Fitting a nanobody to a DUF2255 family protein

A surface that mixes aromatic rings, small side chains and charges of both signs poses a chemical problem: a binder must cover the nonpolar patches without burying charged groups where they have no partner. The target here, a DUF2255 family protein from a Chloroflexota bacterium, offered such a site across its helices and loops. All structures and binding outcomes below were computed by a model, and none was measured.

Target: MKAFPPADLARLRREGEVRIEPAAQDRERPAKPIIWVVTDDSGVFVRSYLGARGKWYQRLRKDPRATLHVGRQRIPVRARAVSGGALNKRVDDAYLHKYGKRSPDSTAAMLKPNVRRTTLRLVPA

Starting nanobody: QVQLVETGGGSVQAGDSLTLSCAASERIDEFVSLGWYRQVPGKEREPVAALFVVLGKTNYADSVEGRFTISRDNAKNTMYLRMSSLKPEDTAVYYCAATRSLMRPDRYDYWGQGTQVTVSS

Predicted starting complex, target first:
Amino acid sequence: MKAFPPADLARLRREGEVRIEPAAQDRERPAKPIIWVVTDDSGVFVRSYLGARGKWYQRLRKDPRATLHVGRQRIPVRARAVSGGALNKRVDDAYLHKYGKRSPDSTAAMLKPNVRRTTLRLVPA
Amino acid sequence: QVQLVETGGGSVQAGDSLTLSCAASERIDEFVSLGWYRQVPGKEREPVAALFVVLGKTNYADSVEGRFTISRDNAKNTMYLRMSSLKPEDTAVYYCAATRSLMRPDRYDYWGQGTQVTVSS
């Protein structure tokens, strides 16, 4: 399994908002919705704010390939569904640490059960 | 492109009620926050009501709390502002607004064109 280059990982840890561009989407108006990204020692994780109804999340469940846009930088990734109470708690803590003070309402939304169930690990493509 | 269109404005007497509607060109349950603002000529737009969609949390300006209610109907793709016990100081152009920003859900990216509400004493 490929590791993210250290510079990419450091930038993902620091940046507040990134955009995700699923490979499988409508060509007429491709979407790059704003998402949050968190990291810990075990990897890079994202959640769909809208839970399972999030269009970008649904697309990644069918075709896991995507591009993260961090400013002008493009980082190719693949998504993997993850589960487990211990992992979800660590990801919850990562959201609280990164976003909790600045954006408490949005952070609380990210911890709701229907959003937690959408946790995806991102790995380098 | 997101389009928001307000309807339901008009002229009423102090004490009356009025409900504003805001139809969206995209699903309103896909936004982080929905809101209503108002503007008196020569002044800045001011917030009136906000709805944080996923949490169902509402906030109101002190001047309207207890009198105004923000709501939505996902099936009709519409948000509402129900205004009761209207006062002459509620006279303004009312705008609906929406954002997808998680970081700053109180800063709105999409705005309607506005609808006039006039309250006579």

Numbering runs sequentially along each chain rather than by an antibody scheme. In the starting model, the binder's CDR1 loop faced target Y49, L50 and R53. CDR2 lay against the helix carrying target D105 to A109, and CDR3 reached target E17, W36 and S106. Each trial was made on the best design so far and compared with it.

Trial 1. Once F to H at position 52 and V to A at position 54 were introduced in CDR2, the predicted interaction strengthened. Binder H52 kept target D105, gave up S106 and A109, and reached Y49. Binder A54 stayed against target Y49 and traded packing on A109 and K112 for a backbone hydrogen bond to K112, although binder V32 lost its backbone bond to Y49. The smaller alanine may have let the loop settle, but neither replacement was tested alone. Both were carried forward.

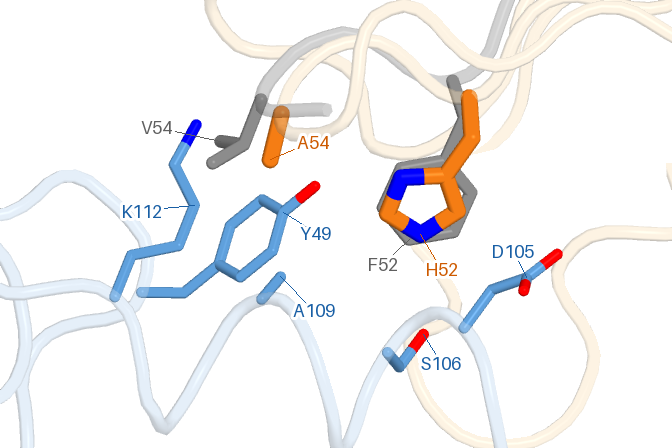
F to H at position 52 and V to A at position 54 near target Y49, D105 and K112, with old side chains gray, new ones orange and target residues blue. Each close-up shows one of several predicted models, with close polar atoms joined by dashes; the text goes by what most predictions agree on, which may be fewer bonds.

Trial 2. For binding to the target, D to S at position 29 with A to Q at position 54 was predicted to be unfavorable. In CDR1, binder D29 had formed a salt bridge with target R53, whereas the neutral serine only grazed L50. Binder Q54 kept the alanine's contacts. The lost charge pair was a plausible cause, though not an isolated one, and both replacements were dropped.

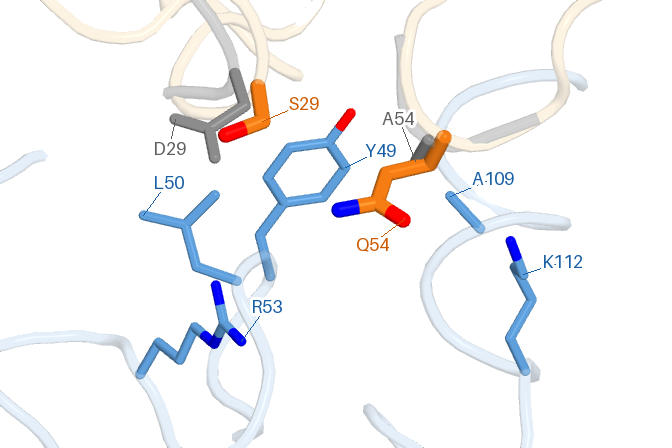
D to S at position 29 and A to Q at position 54, with target Y49, R53 and K112.

Trial 3. The modeled complex suggested that L to I at position 55 with S to K at position 101 left binding about the same. Binder I55 still covered target D105 and A109 but missed A108, and binder K57 stopped packing against D105. In CDR3, K101 only brushed target E17 and I34, forming no salt bridge, while binder L102 gained target I35. Neither replacement was kept.

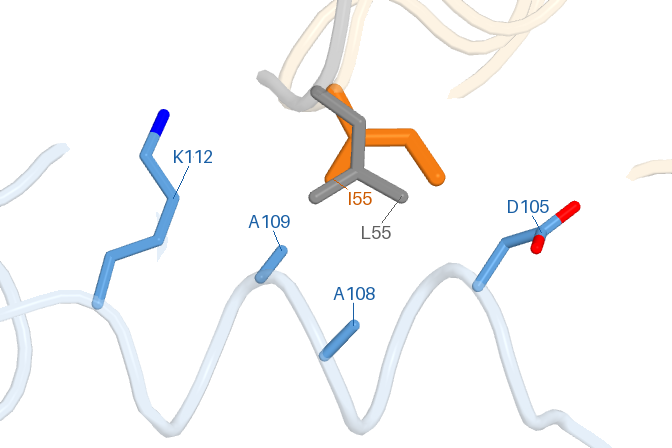
L to I at position 55, with target D105, A108 and A109.

Trial 4. Once L to P at position 102 and R to F at position 104 were in CDR3, predicted affinity was essentially unchanged. Binder P102 kept target W36, Y49 and the backbone bond to S106, but lost packing against S106. Binder F104 leaned on target R102, where the arginine had made no lasting contact. CDR2 shed some packing, so gains and losses may have canceled. The pair was set aside.

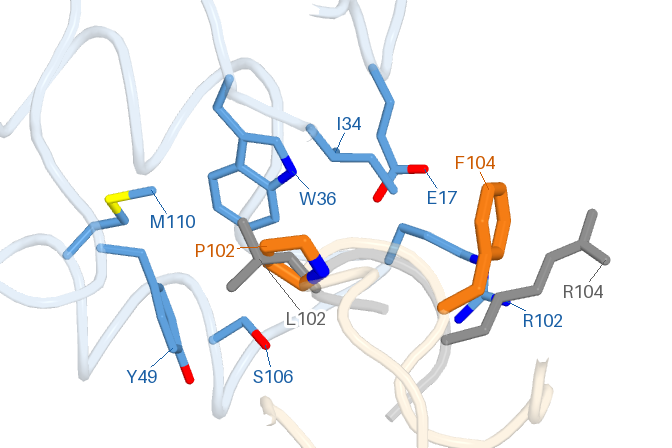
L to P at position 102 and R to F at position 104, with target W36, Y49 and R102.

Trial 5. The binder was altered by M to A at position 103, and its predicted grip loosened. The CDR3 methionine had stretched across target E17, W36, Y99 and R102. Alanine preserved the backbone hydrogen bonds to target E17 and S103 but packed only against E17, which suggested that side chain reach mattered here. Methionine stayed.

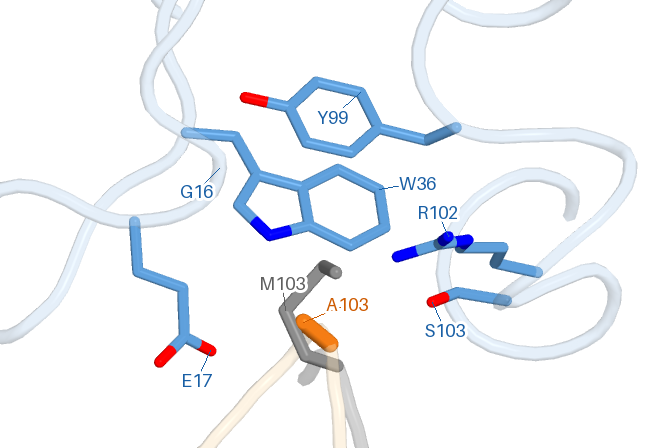
M to A at position 103, with target E17, W36, Y99 and R102.

Trial 6. Once L to M at position 55 and L to V at position 102 were introduced, the predicted interaction weakened sharply. Binder M55 retained the leucine's partners. The shorter V102 lost packing against target S106, and binder H52 left target Y49. The same losses had accompanied a neutral outcome in trial 4, so they did not explain a drop this large. Both leucines stayed.

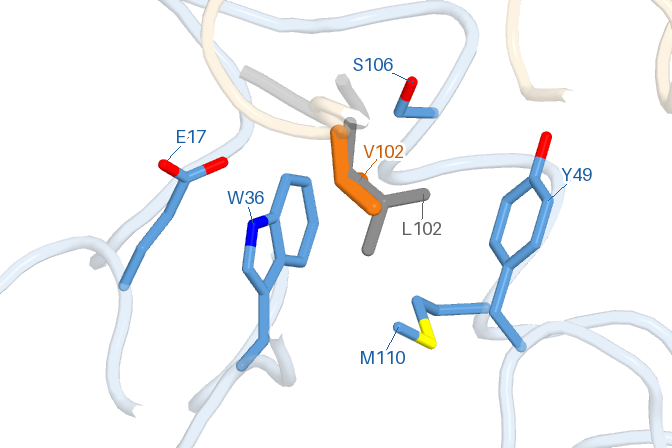
L to V at position 102, with target W36, Y49 and S106.

Trial 7. D to S at position 29 combined with V to I at position 32, both in CDR1, was computed to be unfavorable for binding. Serine again gave up the salt bridge to target R53. Binder I32 rested on target Y49 as valine had, while binder H52 lost that ring. Either replacement could have been responsible, and neither was kept.

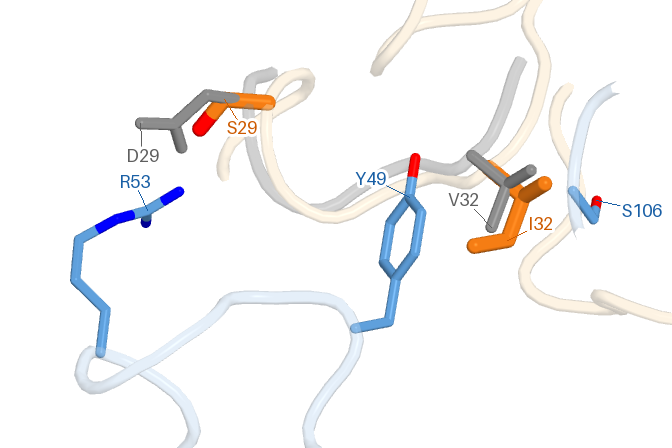
D to S at position 29 and V to I at position 32, with target Y49 and R53.

Trial 8. According to the model, R to K at position 27 with S to G at position 101 did not appreciably change binding. Binder R27 had sat near the like charge of target R53, and S101 had only skimmed target E17. Neither new residue held a lasting contact, suggesting that little was at stake at these edges. The pair was not adopted.

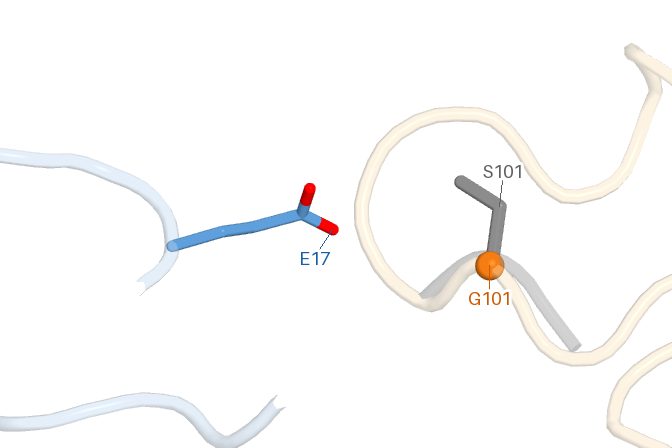
S to G at position 101, with target E17.

Trial 9. With L to E at position 55 in the sequence, predicted affinity was much lower. Binder E55 gained a salt bridge to target K112 and a hydrogen bond to the backbone of A109, but lost the leucine's packing on A109. It also lay against target D105. Pulling a carboxylate out of water and placing it beside another acid probably cost more than the new bonds repaid. Leucine stayed.

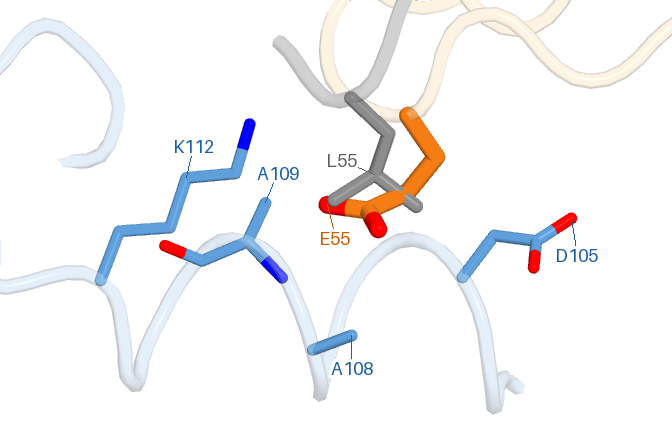
L to E at position 55, with target D105, A109 and K112.

Trial 10. The binder was altered by L to F at position 102, which loosened its modeled grip. The ring added packing against target I34, I35 and M110, and the backbone gained a bond to E17. However, binder M103 lost its backbone bond to target S103, and binder H52 left target Y49. The bulkier residue may have displaced its neighbors, and it was rejected.

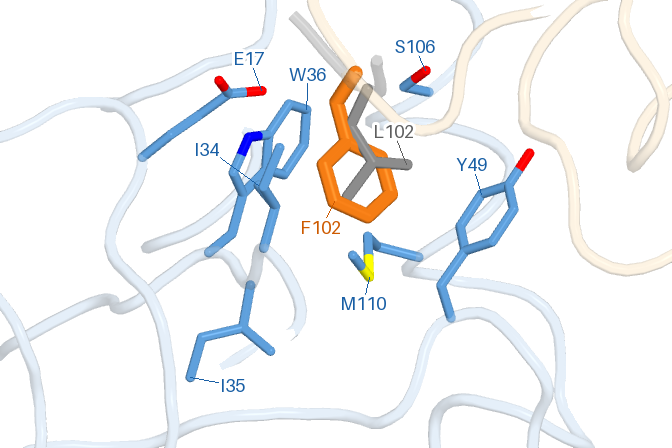
L to F at position 102, with target I34, I35, W36 and M110.

Trial 11. Once P to R at position 105 was introduced in CDR3, the predicted interaction persisted largely unaltered. The proline had only grazed target S106, and the arginine found no stable partner. Binder L102 gained a backbone bond to target S103, while binder L55 lost target A108. The position appeared peripheral, and proline stayed.

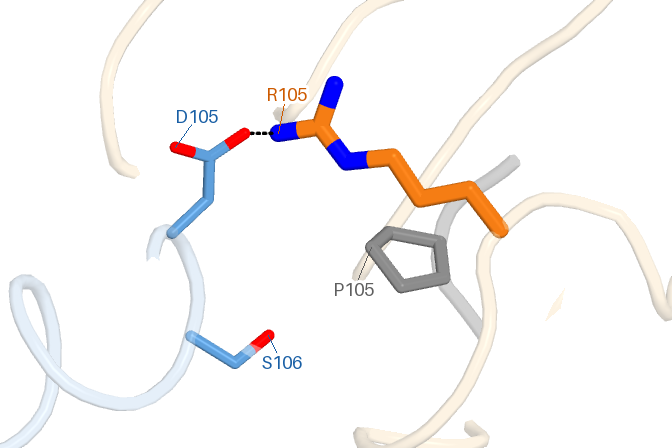
P to R at position 105, with target D105 and S106.

Trial 12. On its own, V to I at position 32 was predicted to be unfavorable for binding. Both side chains rested against target Y49, so the contacts offered no explanation, though the extra carbon may have crowded the ring. This replacement could therefore have accounted for trial 7 without any effect from position 29. Valine stayed.

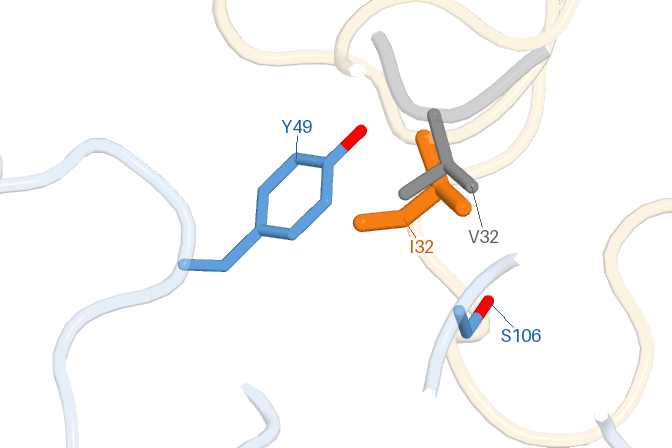
V to I at position 32, with target Y49 and S106.

Trial 13. The model suggested that A to L at position 54 with L to I at position 102 greatly loosened binding. Binder A54 and L102 had both touched target Y49, but the variant could not be placed on the target with confidence. Its contacts were therefore unknown, and neither replacement could be singled out. Both were discarded.

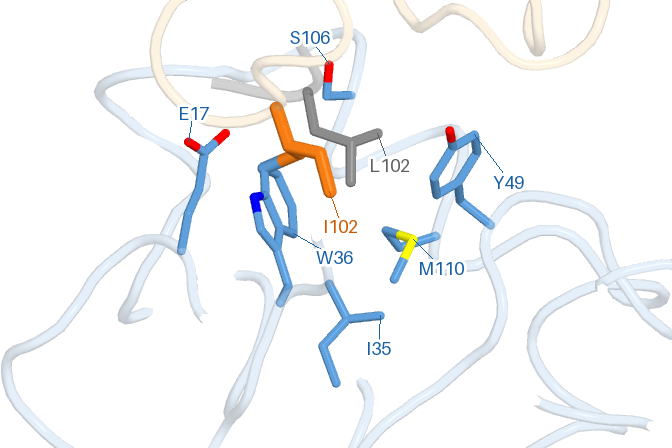
L to I at position 102, with target W36, Y49 and S106.

Trial 14. Once E to D at position 30 was in CDR1, predicted affinity was higher. The glutamate had packed against target L50, whereas the aspartate formed a salt bridge with target R53. With the charge unchanged, the shorter side chain probably positioned the carboxylate better. It was carried forward.

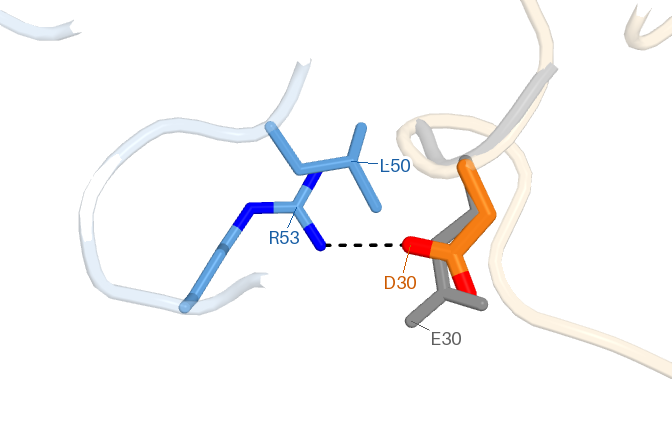
E to D at position 30, with target L50 and R53.

Trial 15. The binder was altered by H to F at position 52 and M to R at position 103, and its predicted grip tightened. The restored F52 covered target S106 and A109 as well as D105. Binder R103 packed against target E17 and W36 and kept the backbone bond to S103, but gave up G16 and Y99 and lay near the like charge of target R102. Binder R27 and D30 gained packing on target R53 and L50, respectively. Credit could not be divided between the replacements, and both were carried forward.

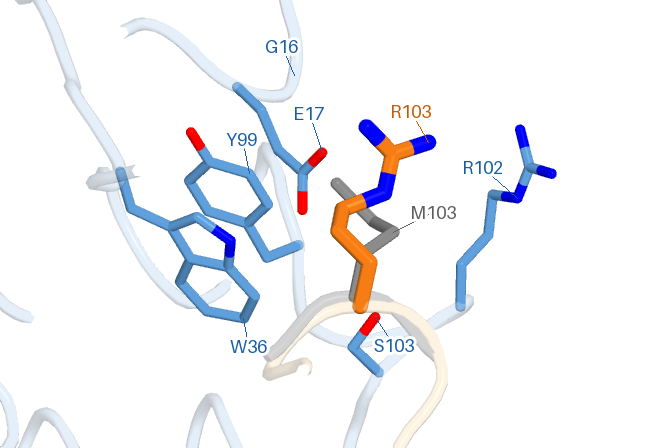
M to R at position 103, with target E17, W36, R102 and S103.

Trial 16. Once F to L at position 52 was introduced, the predicted interaction weakened sharply. Binder L52 held target D105 but lost S106 and A109. Histidine had also lacked those contacts in an improved design, so a flat ring against the helix may have mattered more than any particular contact. Phenylalanine stayed.

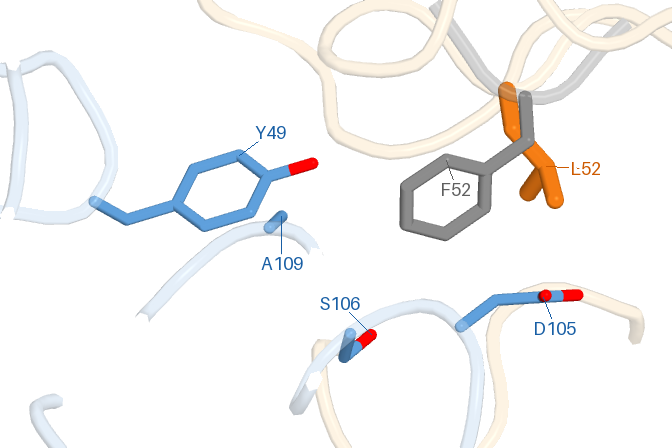
F to L at position 52, with target D105, S106 and A109.

The best design overall came from trial 15. It differed from the start by E to D at position 30, V to A at position 54 and M to R at position 103. It was predicted to bind far better, with a confidently modeled interface.

Final nanobody: QVQLVETGGGSVQAGDSLTLSCAASERIDDFVSLGWYRQVPGKEREPVAALFVALGKTNYADSVEGRFTISRDNAKNTMYLRMSSLKPEDTAVYYCAATRSLRRPDRYDYWGQGTQVTVSS

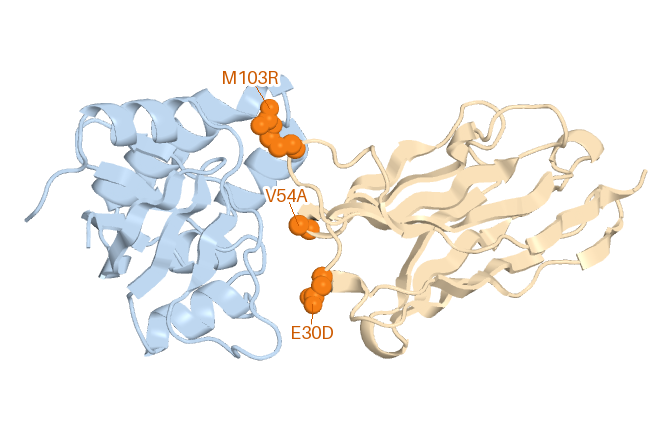
The whole final complex, with the target pale blue, the binder pale orange and side chains that differ from the start as orange spheres.

For this target, the predictions favored an aromatic ring at binder position 52 and a nonpolar residue such as leucine at 55, both against the helix, with binder K57 pairing with target D105. Around target Y49, they favored valine at 32, leucine at 102 and alanine at 54, although alanine was never tested alone. They also favored a short acid at 30 facing target R53, and a long side chain at 103 reaching target E17 and W36. Binder positions 27, 101, 104 and 105 appeared more tolerant. The predictions argued against leucine at 52, glutamate at 55, alanine at 103 and the added bulk of isoleucine at 32 or phenylalanine at 102, even where a replacement brought new contacts.